Reading a minibinder's interface, one mutant at a time

Our target is a CheW-like domain-containing protein from an endosymbiont of Galathealinum brachiosum.

The target sequence, which may be one domain of that protein: MSEEIKCMILKINGDELLMPNASVAEIIPIKNIINVANKPAWMLGYLDWRGHSVPLVSFEAMGEVRMPSLASGNVKAAVLFSIGEDSNFPFMSILMQDAPSIINVKEADVISNKEKINHPAVGDKVMMADGTYSIINLEKLESIVKEVMTH

The starting minibinder: MISEEKLKKLDAFLSRNGGWRIYEFSQEGDRYRLIIKDPDDEEEFEFEGKDSEALIALAYLKLQEERRR

Predicted structure:
Amino acid sequence: MSEEIKCMILKINGDELLMPNASVAEIIPIKNIINVANKPAWMLGYLDWRGHSVPLVSFEAMGEVRMPSLASGNVKAAVLFSIGEDSNFPFMSILMQDAPSIINVKEADVISNKEKINHPAVGDKVMMADGTYSIINLEKLESIVKEVMTH
Amino acid sequence: MISEEKLKKLDAFLSRNGGWRIYEFSQEGDRYRLIIKDPDDEEEFEFEGKDSEALIALAYLKLQEERRR
């Protein structure tokens, strides 16, 4: 019997991210982004969510010169649980370009993709029947976001 | 072909994220088997298939799922 992992596919500009569904706290509309000065282009600002100040980032901008579009009237954020044990950093979020999907991932469905990985928070690339996906390294993502957060 | 560096990276990731470890990585014929266990050996996850690097990718996914108890 194959192990089965319930995953969410997050659609970003030019890629599709694969992560465990359990890592996603909530998908929310983006209404108000609290801007901060002197941050990398991929650090879009902060969202006020359930009493938390949650950083909102552009995943694709971290590894490429490609930028997300905020001109669409219906972009969303995926609020993610942090994987680390830092109680001062419980959540982060990723800007999505389209509605997410849920898929159950089995061993038989996955083939490693030998493509070169040029993004610091991509752990691996895989092929499945419907295309290729970047498996997110949540530990690396958290580390990158924490490094630019200052008080 | 099995990348020793990728296995070491996975093992380090598992250890940092809950004290998990690679319990077994073996090959029989053209199939590979990967077992990871928690620090108390109370839980384990097993992956088996012909693509050893895909098993490593699945272990990353599964561990990240488990960190969200």
């Amino acid at each position: 019997m194959s192990e089965e992992i319930k995953c969410m596919i997050l659609k970003i500009n030019g890629d599709e991210l694969l992560m465990p569904n359990a890592s996603v706290a909530e998908i929310i509309p983006i209404k108000n982004i609290i801007n901060v000065a002197n941050k990398p282009a991929w650090m879009l600002g902060y969202l006020d969510w359930r009493g938390h100040s949650v950083p909102l980032v552009s995943f694709e901008a971290m590894g490429e010169v490609r930028m997300p579009s905020l001109a669409s009237g219906n972009v969303k954020a995926a609020v993610l649980f942090s994987i680390g044990e830092d109680s001062n950093f419980p959540f982060m979020s990723i800007l999505m370009q389209d509605a997410p999907s849920i898929i159950n991932v089995k061993e038989a469905d996955v083939i490693s993709n030998k493509e070169k990985i040029n993004h610091p928070a991509v752990g691996d690339k895989v092929m499945m029947a419907d295309g290729t996906y970047s498996i997110i390294n949540l530990e690396k993502l958290e580390s990158i976001v924490k490094e630019v957060m200052t008080h | 072909m099995i990348s020793e560096e990728k296995l070491k990276k996975l093992d380090a990731f598992l250890s940092r994220n809950g004290g998990w470890r690679i319990y077994e990585f073996s090959q029989e014929g053209d199939r590979y088997r990967l077992i990871i266990k928690d620090p108390d050996d109370e839980e384990e996850f097993e992956f088996e298939g012909k693509d050893s690097e895909a098993l490593i990718a699945l272990a990353y996914l599964k561990l990240q799922e488990e960190r969200r108890r």

Every structure and every call on binding here comes from prediction, and none from measurement.

We begin with Glu53 to Asn and Glu65 to Met in the binder. With these replacements, the predicted hold on the target loosens relative to the baseline, our best design so far, which for now is the starting one. Both positions lie in the binder's second helix, where Glu53 forms a salt bridge with the target's Lys114 and Glu65 rests on its Pro20. Neutral Asn cannot make that bridge, which may matter, but the mutant has no reliable pose to inspect.

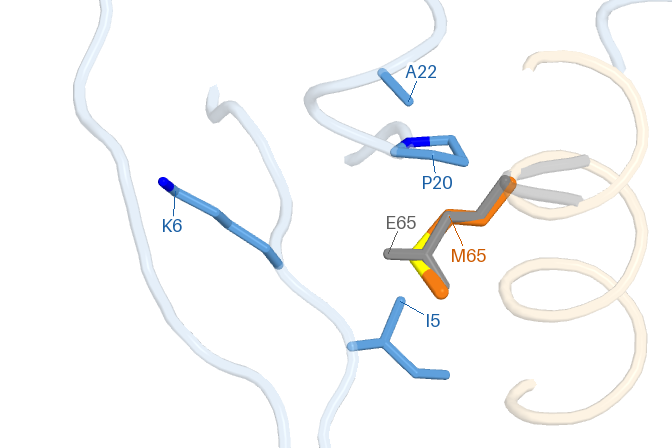
Glu65 to Met near the target's Ile5, Pro20 and Ala22, with the old side chain gray, the new one orange and target residues blue. Here and below, any dashes link polar atoms that lie close in one sampled model; the text goes by what most predictions agree on, which may be fewer bonds.

Now take Phe13 to Asn, Asn17 to Gln, Asp51 to Glu and Glu53 to Pro. When these are modeled, the complex is strongly destabilized, and the binder cannot be placed with confidence. In the baseline, Phe13 in the first helix and Asn17 in the following loop meet the target's Glu139, while Asp51, in another loop, hydrogen-bonds to the backbone of its Ser112. So separate patches are disturbed at once, and proline may also strain the second helix.

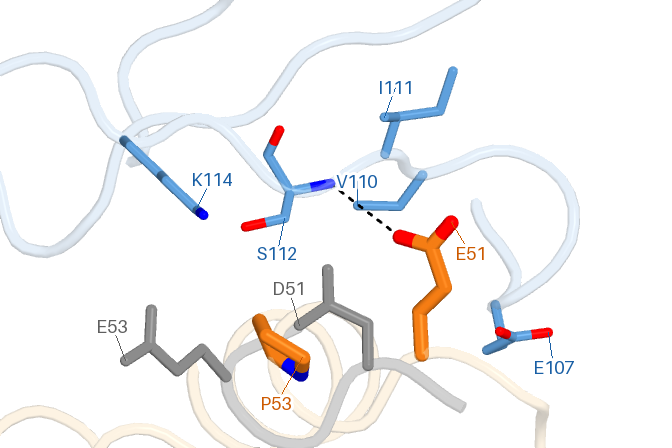
Asp51 to Glu and Glu53 to Pro beside the target's Ser112 and Lys114.

Following Glu65 to Leu and Arg68 to Ile, the binder is expected to bind less tightly. Leu65 still lies against the target's Pro20, and Ile68 keeps the arginine's contacts with Ala22 and Phe81 while adding Ser23 and Ile83. Elsewhere, the binder's Asn17 loses its hydrogen bond to the target's Glu139, and its Leu61 leaves Pro20. More hydrophobic contact at this helix end is apparently no guarantee of a better fit.

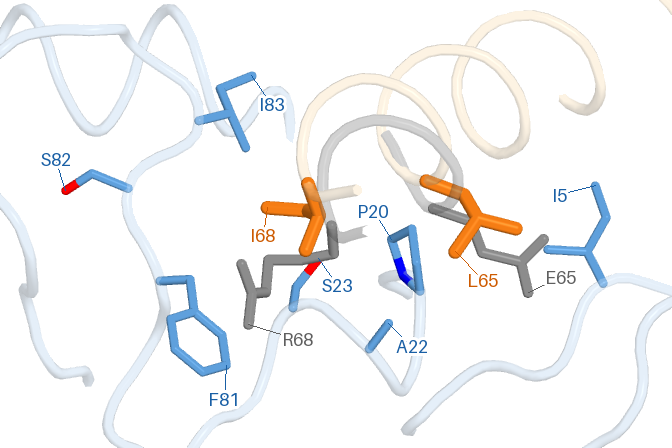
Arg68 to Ile and Glu65 to Leu near the target's Pro20, Ala22, Phe81 and Ile83.

Here the replacements are Glu48 to Thr and Ile56 to Val, and the computed effect is a tighter hold. Position 48, on the binder's third strand, keeps its backbone hydrogen bond to the target's Glu107, and neither residue at helix position 56 touches the target steadily. The contacts thus leave the gain unexplained, though removing a negative charge beside Glu107 could help. Both replacements enter the baseline.

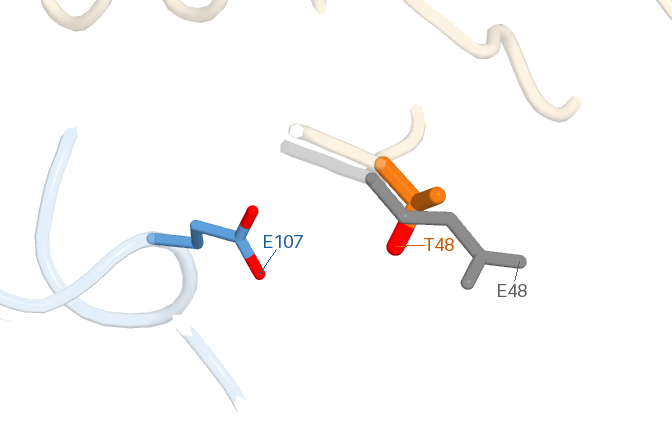
Glu48 to Thr next to the target's Glu107.

With Arg16 to Ala, Asp51 to Glu, Ala57 to Asn and Leu58 to Glu, the predicted hold loosens sharply. No dependable pose emerges, so we reason from the baseline. Alanine gives up the salt bridge from Arg16, in the first helix, to the target's Glu139. In the second helix, Ala57 sits against the target's Asp124 and Leu58 against its Glu107, so Glu58 would probably bring like charges together.

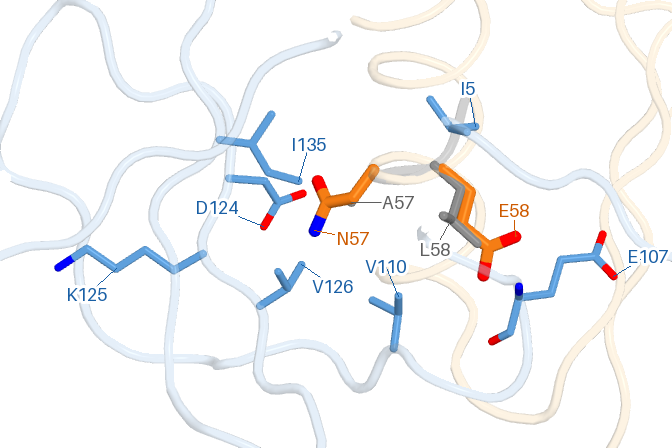
Ala57 to Asn and Leu58 to Glu, laid onto the earlier design's pose, near the target's Glu107 and Asp124.

When we model Phe45 to Arg and Gln64 to Ser, the complex is greatly destabilized. On the third strand, Arg45 touches the target's Glu3 just as Phe did. The clearer difference is in the second helix. Gln64 lies against the target's Pro20, Ile83 and Leu138 and hydrogen-bonds to the backbone of Ile136 and Leu138, whereas serine retains only Pro20. It is probably too short to anchor the helix here.

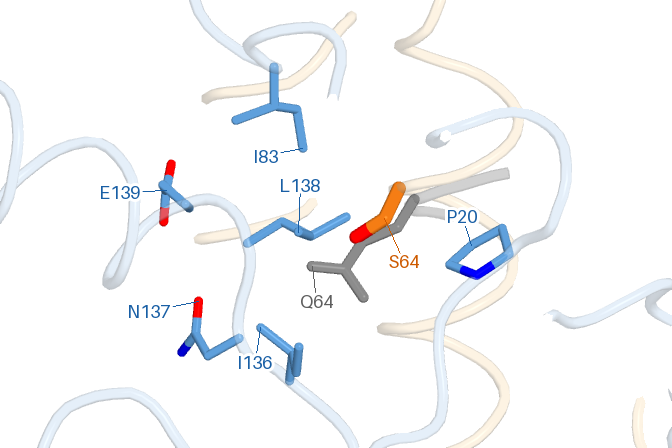
Gln64 to Ser among the target's Pro20, Ile83, Ile136 and Leu138.

Following Asn17 to Val and Glu65 to Asp, the binder is predicted to bind more tightly. Val17 trades a hydrogen bond to the target's Glu139 for close contact with that residue and Ile83, a plausible home for a small hydrophobic group. Asp65 stays against the target's Ile5 and Pro20. The binder's Lys6 also gains a salt bridge to the target's Asp124, while Phe45 and Phe47 draw away from the target's Glu3. We carry both replacements forward, unable to divide the credit.

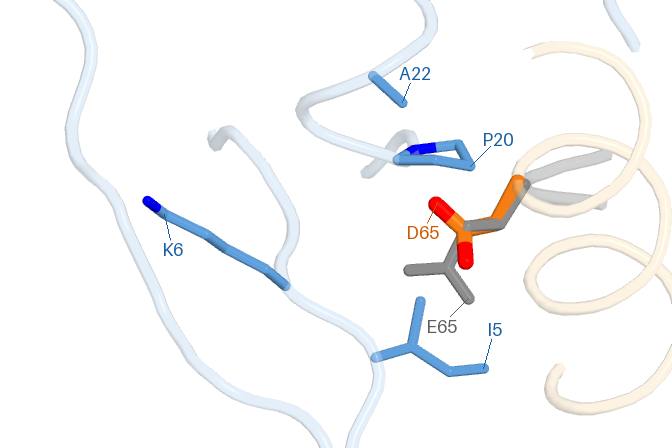
Glu65 to Asp beside the target's Ile5 and Pro20.

Next come Ala57 to Ile and Arg68 to Val, and the modeled hold is much looser. Val68 preserves the contacts with the target's Ala22 and Phe81. Ile57 reaches further than alanine, to the target's Ser112 and Val126, but its backbone no longer hydrogen-bonds to Asp124, and the salt bridge from the binder's Lys6 goes too. The extra bulk may be propping the helix out of place.

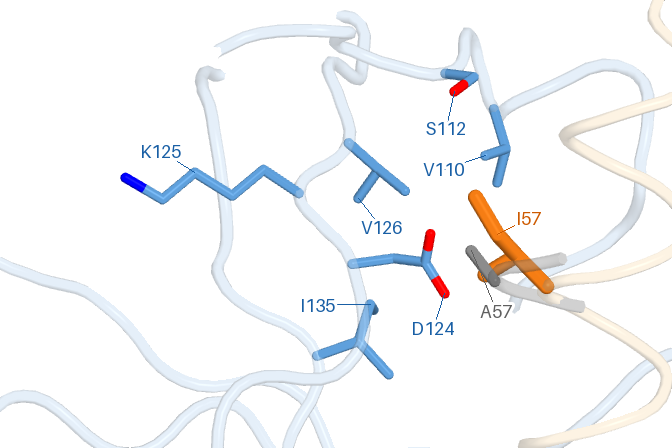
Ala57 to Ile near the target's Ser112, Asp124, Val126 and Ile135.

With Phe47 to Met and Ala54 to Arg, the computed hold loosens. Phe47, on the third strand, only grazes the target, and Met makes no lasting contact. Ala54, in the second helix, nestles against the target's Val110 and Ile111. Arginine gives up Ile111 and hydrogen-bonds to the backbone of Glu107 and Val110, but the binder's Thr48 and Asp51 lose their bonds to the target's Glu107 and Ser112. The long side chain seems to win new bonds at its neighbors' expense.

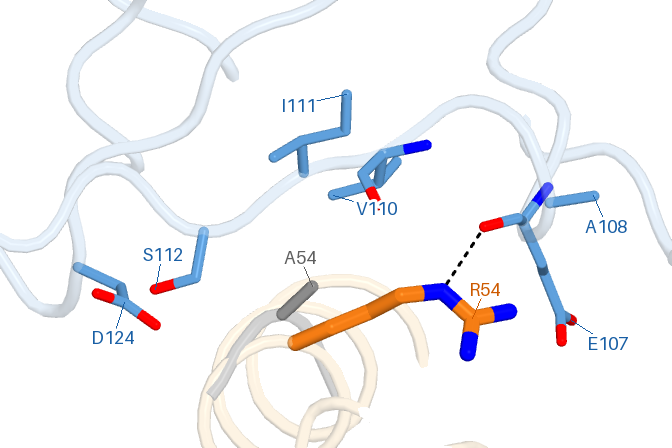
Ala54 to Arg near the target's Glu107, Val110 and Ile111.

When Arg16 to Gln and Glu53 to Met are modeled, the complex is destabilized. Gln16 still touches the target's Glu139, but without a salt bridge. Glu53 in this baseline both hydrogen-bonds to the target's Ser112 and pairs with its Lys114, and methionine merely brushes the surface. Either loss could contribute, and the patch around 53 looks better suited to a carboxylate.

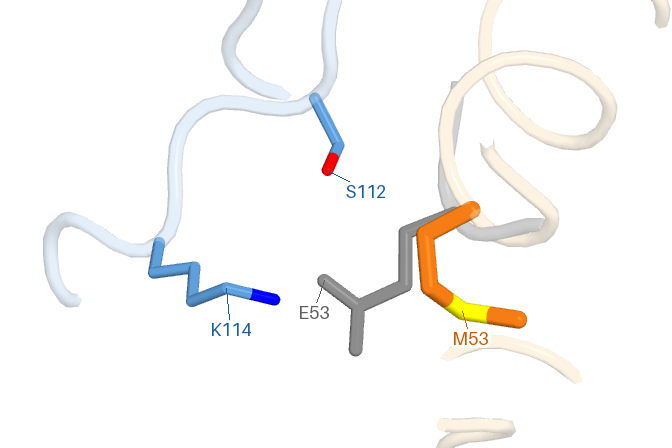
Glu53 to Met beside the target's Ser112 and Lys114.

Following Phe13 to Glu, Val56 to Asn, Ala57 to Ser and Asp65 to Glu, we expect far weaker binding. Phe13 lies across the target's Asn137 and Glu139, and glutamate there sets one negative charge near another. Asn56 loses the contact that valine now has with the target's Asp124. Ser57 hydrogen-bonds to Asp124 but no longer sits against Ile135, and Glu65 slips off the target's Ile5. Repulsion and poorer packing probably add up.

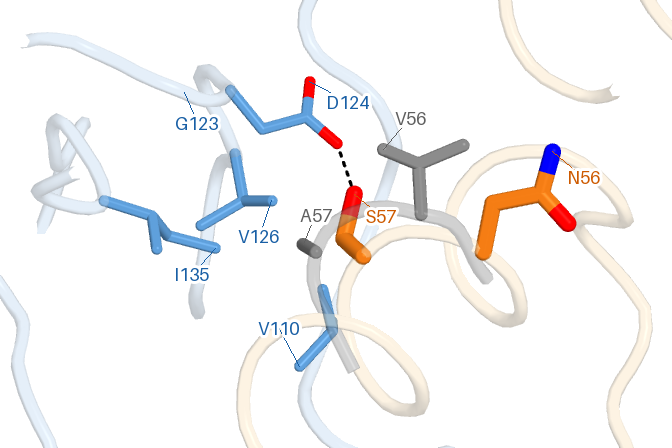
Ala57 to Ser and Val56 to Asn near the target's Asp124 and Ile135.

Now we have Ala54 to Arg, Val56 to Ala, Tyr60 to Glu and Arg67 to Lys. The predicted hold is far looser, with no trustworthy pose. All of these lie in the second helix. Tyr60 normally covers the target's Gly123, Ile135 and Asn137, and Arg67 touches its Ile83 and pairs with Glu85. Swapping that ring for a charge while enlarging position 54 could unseat the helix, but we cannot single out a cause.

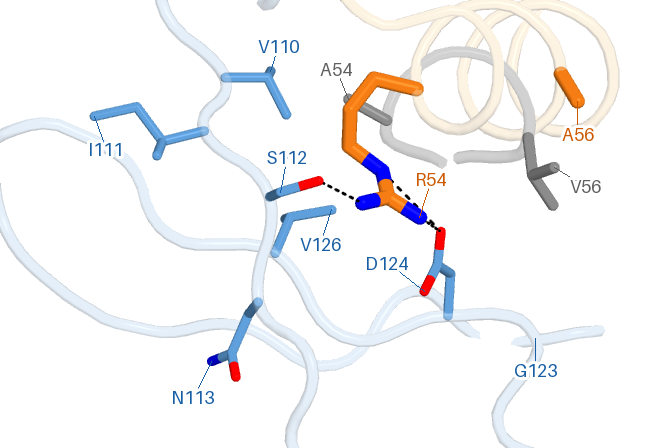
Ala54 to Arg and Val56 to Ala near the target's Val110, Ile111 and Asp124.

With Arg16 to Met and Gln64 to Asn, the modeled hold loosens greatly. Again the binder finds no convincing position. Methionine cannot pair with the target's Glu139. Asparagine keeps the amide of Gln64 but is a carbon shorter, so it may fail to reach the target's backbone at Ile136 and Leu138, much as serine did.

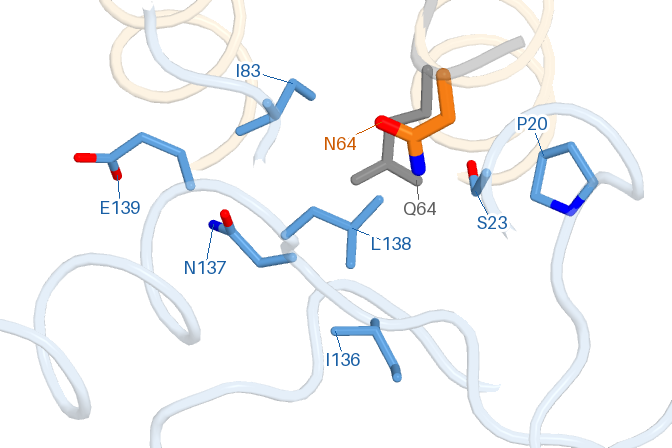
Gln64 to Asn near the target's Pro20, Ile83, Ile136 and Leu138.

When we model Phe13 to Asp and Glu53 to Met, the complex is severely destabilized. Asp13 makes no steady contact where the ring covered the target's Asn137 and Glu139, and Met53 only skims Ser112. The binder's Ala57 also loses its backbone bond to the target's Asp124. Met53 was less costly alongside Gln16, which suggests that losing Phe13 matters more than losing Arg16.

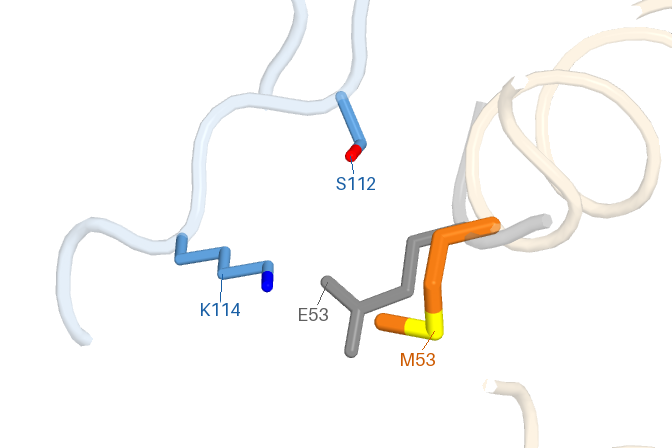
Glu53 to Met with the target's Ser112 and Lys114.

Following Phe13 to Glu and Glu53 to Ile, the binder is predicted to bind much less tightly. This time Glu13 finds a hydrogen bond to the target's Asn137, and Ile53 leans on its Ser112. Yet the ring's packing and the polar bonds of Glu53 are gone, and the new contacts appear to be poor substitutes.

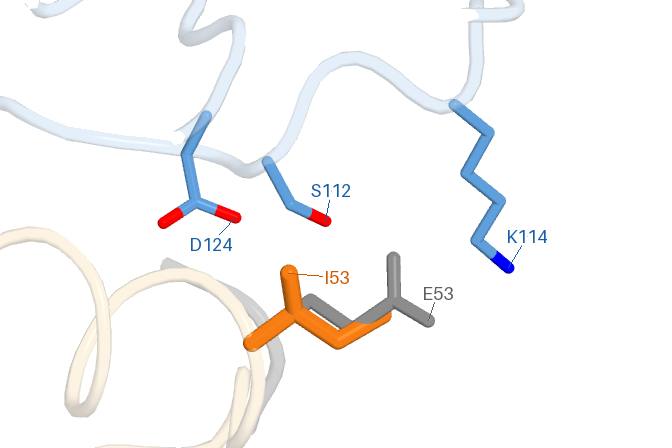
Glu53 to Ile near the target's Ser112, Lys114 and Asp124.

Consider Thr48 to Glu, Ala57 to Tyr, Asp65 to Leu and Arg68 to Met. The computed hold is far looser, and the pose is too uncertain to read. Glu48 returns an acid to the vicinity of the target's Glu107, to which the baseline's threonine now adds a side-chain hydrogen bond. Tyrosine probably crowds the space that alanine occupies against the target's Asp124 and Ile135, although the other replacements may share the cost.

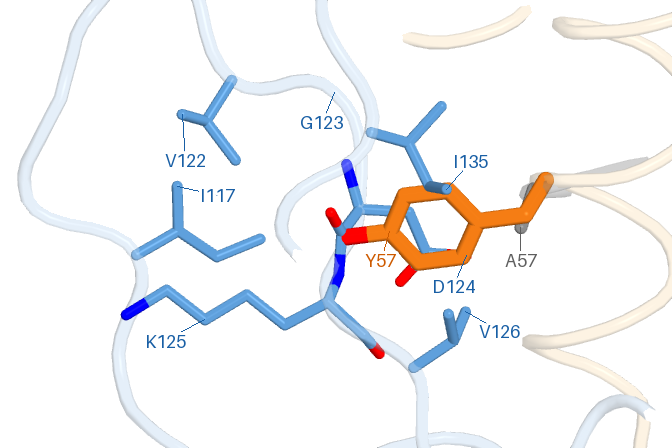
Ala57 to Tyr, laid onto the earlier design's pose, near the target's Asp124, Val126 and Ile135.

With Thr48 to Glu and Glu53 to Lys, the predicted hold loosens dramatically. Glu48 keeps only the backbone bond to the target's Glu107. Lys53 touches the target's Ser112 but loses the hydrogen bond to it and the bridge to Lys114. Each replacement matches the charge of its former partner, so repulsion is a reasonable inference. The binder's Ala57 and Tyr60 also part from the target's Ile135.

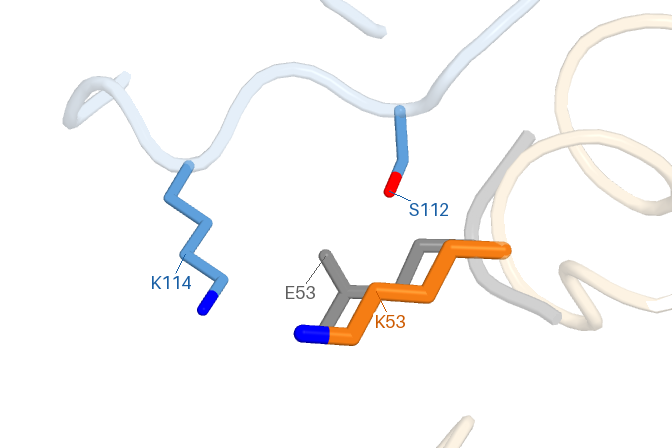
Glu53 to Lys beside the target's Ser112 and Lys114.

When Tyr60 to Thr and Gln64 to Met are modeled, the complex is destabilized. Thr60 scarcely reaches the surface that tyrosine covered. Met64 retains the packing against the target's Pro20, Ile83 and Leu138, but has no amide to bond with the backbone. This drop is milder than those with Ser64 or Asn64, hinting that length counts, though the accompanying replacements differ.

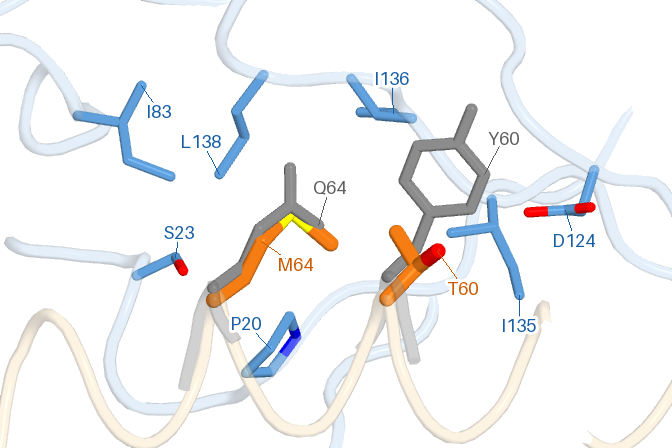
Gln64 to Met and Tyr60 to Thr near the target's Pro20, Ile83, Ile135 and Leu138.

Following Ala12 to Glu, Arg16 to Lys, Glu44 to Ser and Arg69 to Gln, the binder is expected to bind more tightly. Positions 12, 44 and 69, in the first helix, third strand and tail, have no steady target contact before or after. Lys16 touches the target's Glu139 without arginine's salt bridge, and Thr48 loses its side-chain bond to the target's Glu107. The contacts do not account for this gain. All four replacements join the baseline.

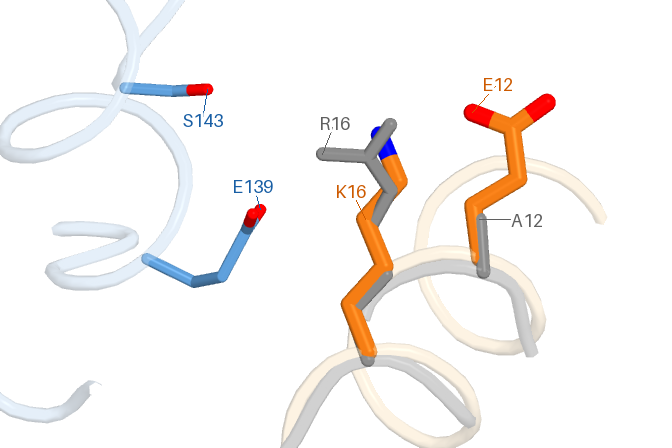
Arg16 to Lys and Ala12 to Glu near the target's Glu139 and Ser143.

That mutant is the best design overall, with a confidently modeled interface and predicted binding far better than at the start.

Its sequence: MISEEKLKKLDEFLSKVGGWRIYEFSQEGDRYRLIIKDPDDEESFEFTGKDSEALVALAYLKLQDERRQ

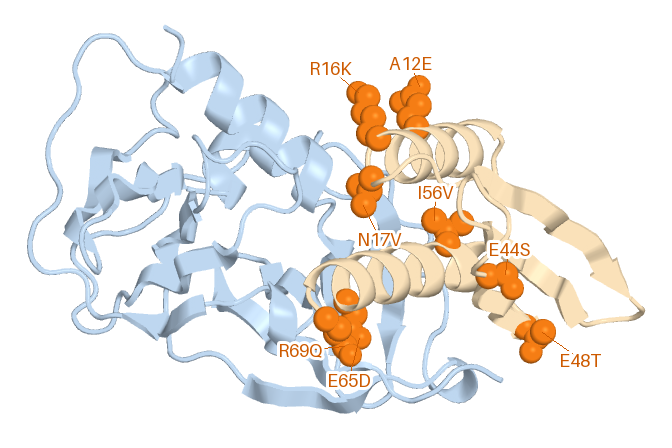
The final complex, with the target pale blue, the binder pale orange and side chains that differ from the start as orange spheres.

So what does this target want? The predictions favor a closely seated second helix, with small alanines at binder positions 54 and 57, an aromatic ring at 60, and a long amide, Gln64, reaching the target's backbone at Ile136 and Leu138. Leu61 lies on the target's Cys7, Leu18, Met19 and Ile135, although no mutant tests it. Toward the helix end, the favored design has Asp65 by the target's Ile5 and Pro20, Arg67 paired with its Glu85, and Arg68 against its Ala22 and Phe81.

Around that helix, the predictions favor Phe13 and a small hydrophobic Val17 near the target's Glu139, with a basic residue at 16, though its salt bridge appears dispensable. They favor Asp51 and Glu53 by the target's Ser112, and neutral Thr48 with its backbone bonded to the target's Glu107. They disfavor bulk at binder positions 54 and 57, shorter side chains at 60 and 64, loss of the acid at 53, and acids at 13, 48 or 58, which face the target's glutamates. Since every mutant combines replacements, each of these preferences remains an inference.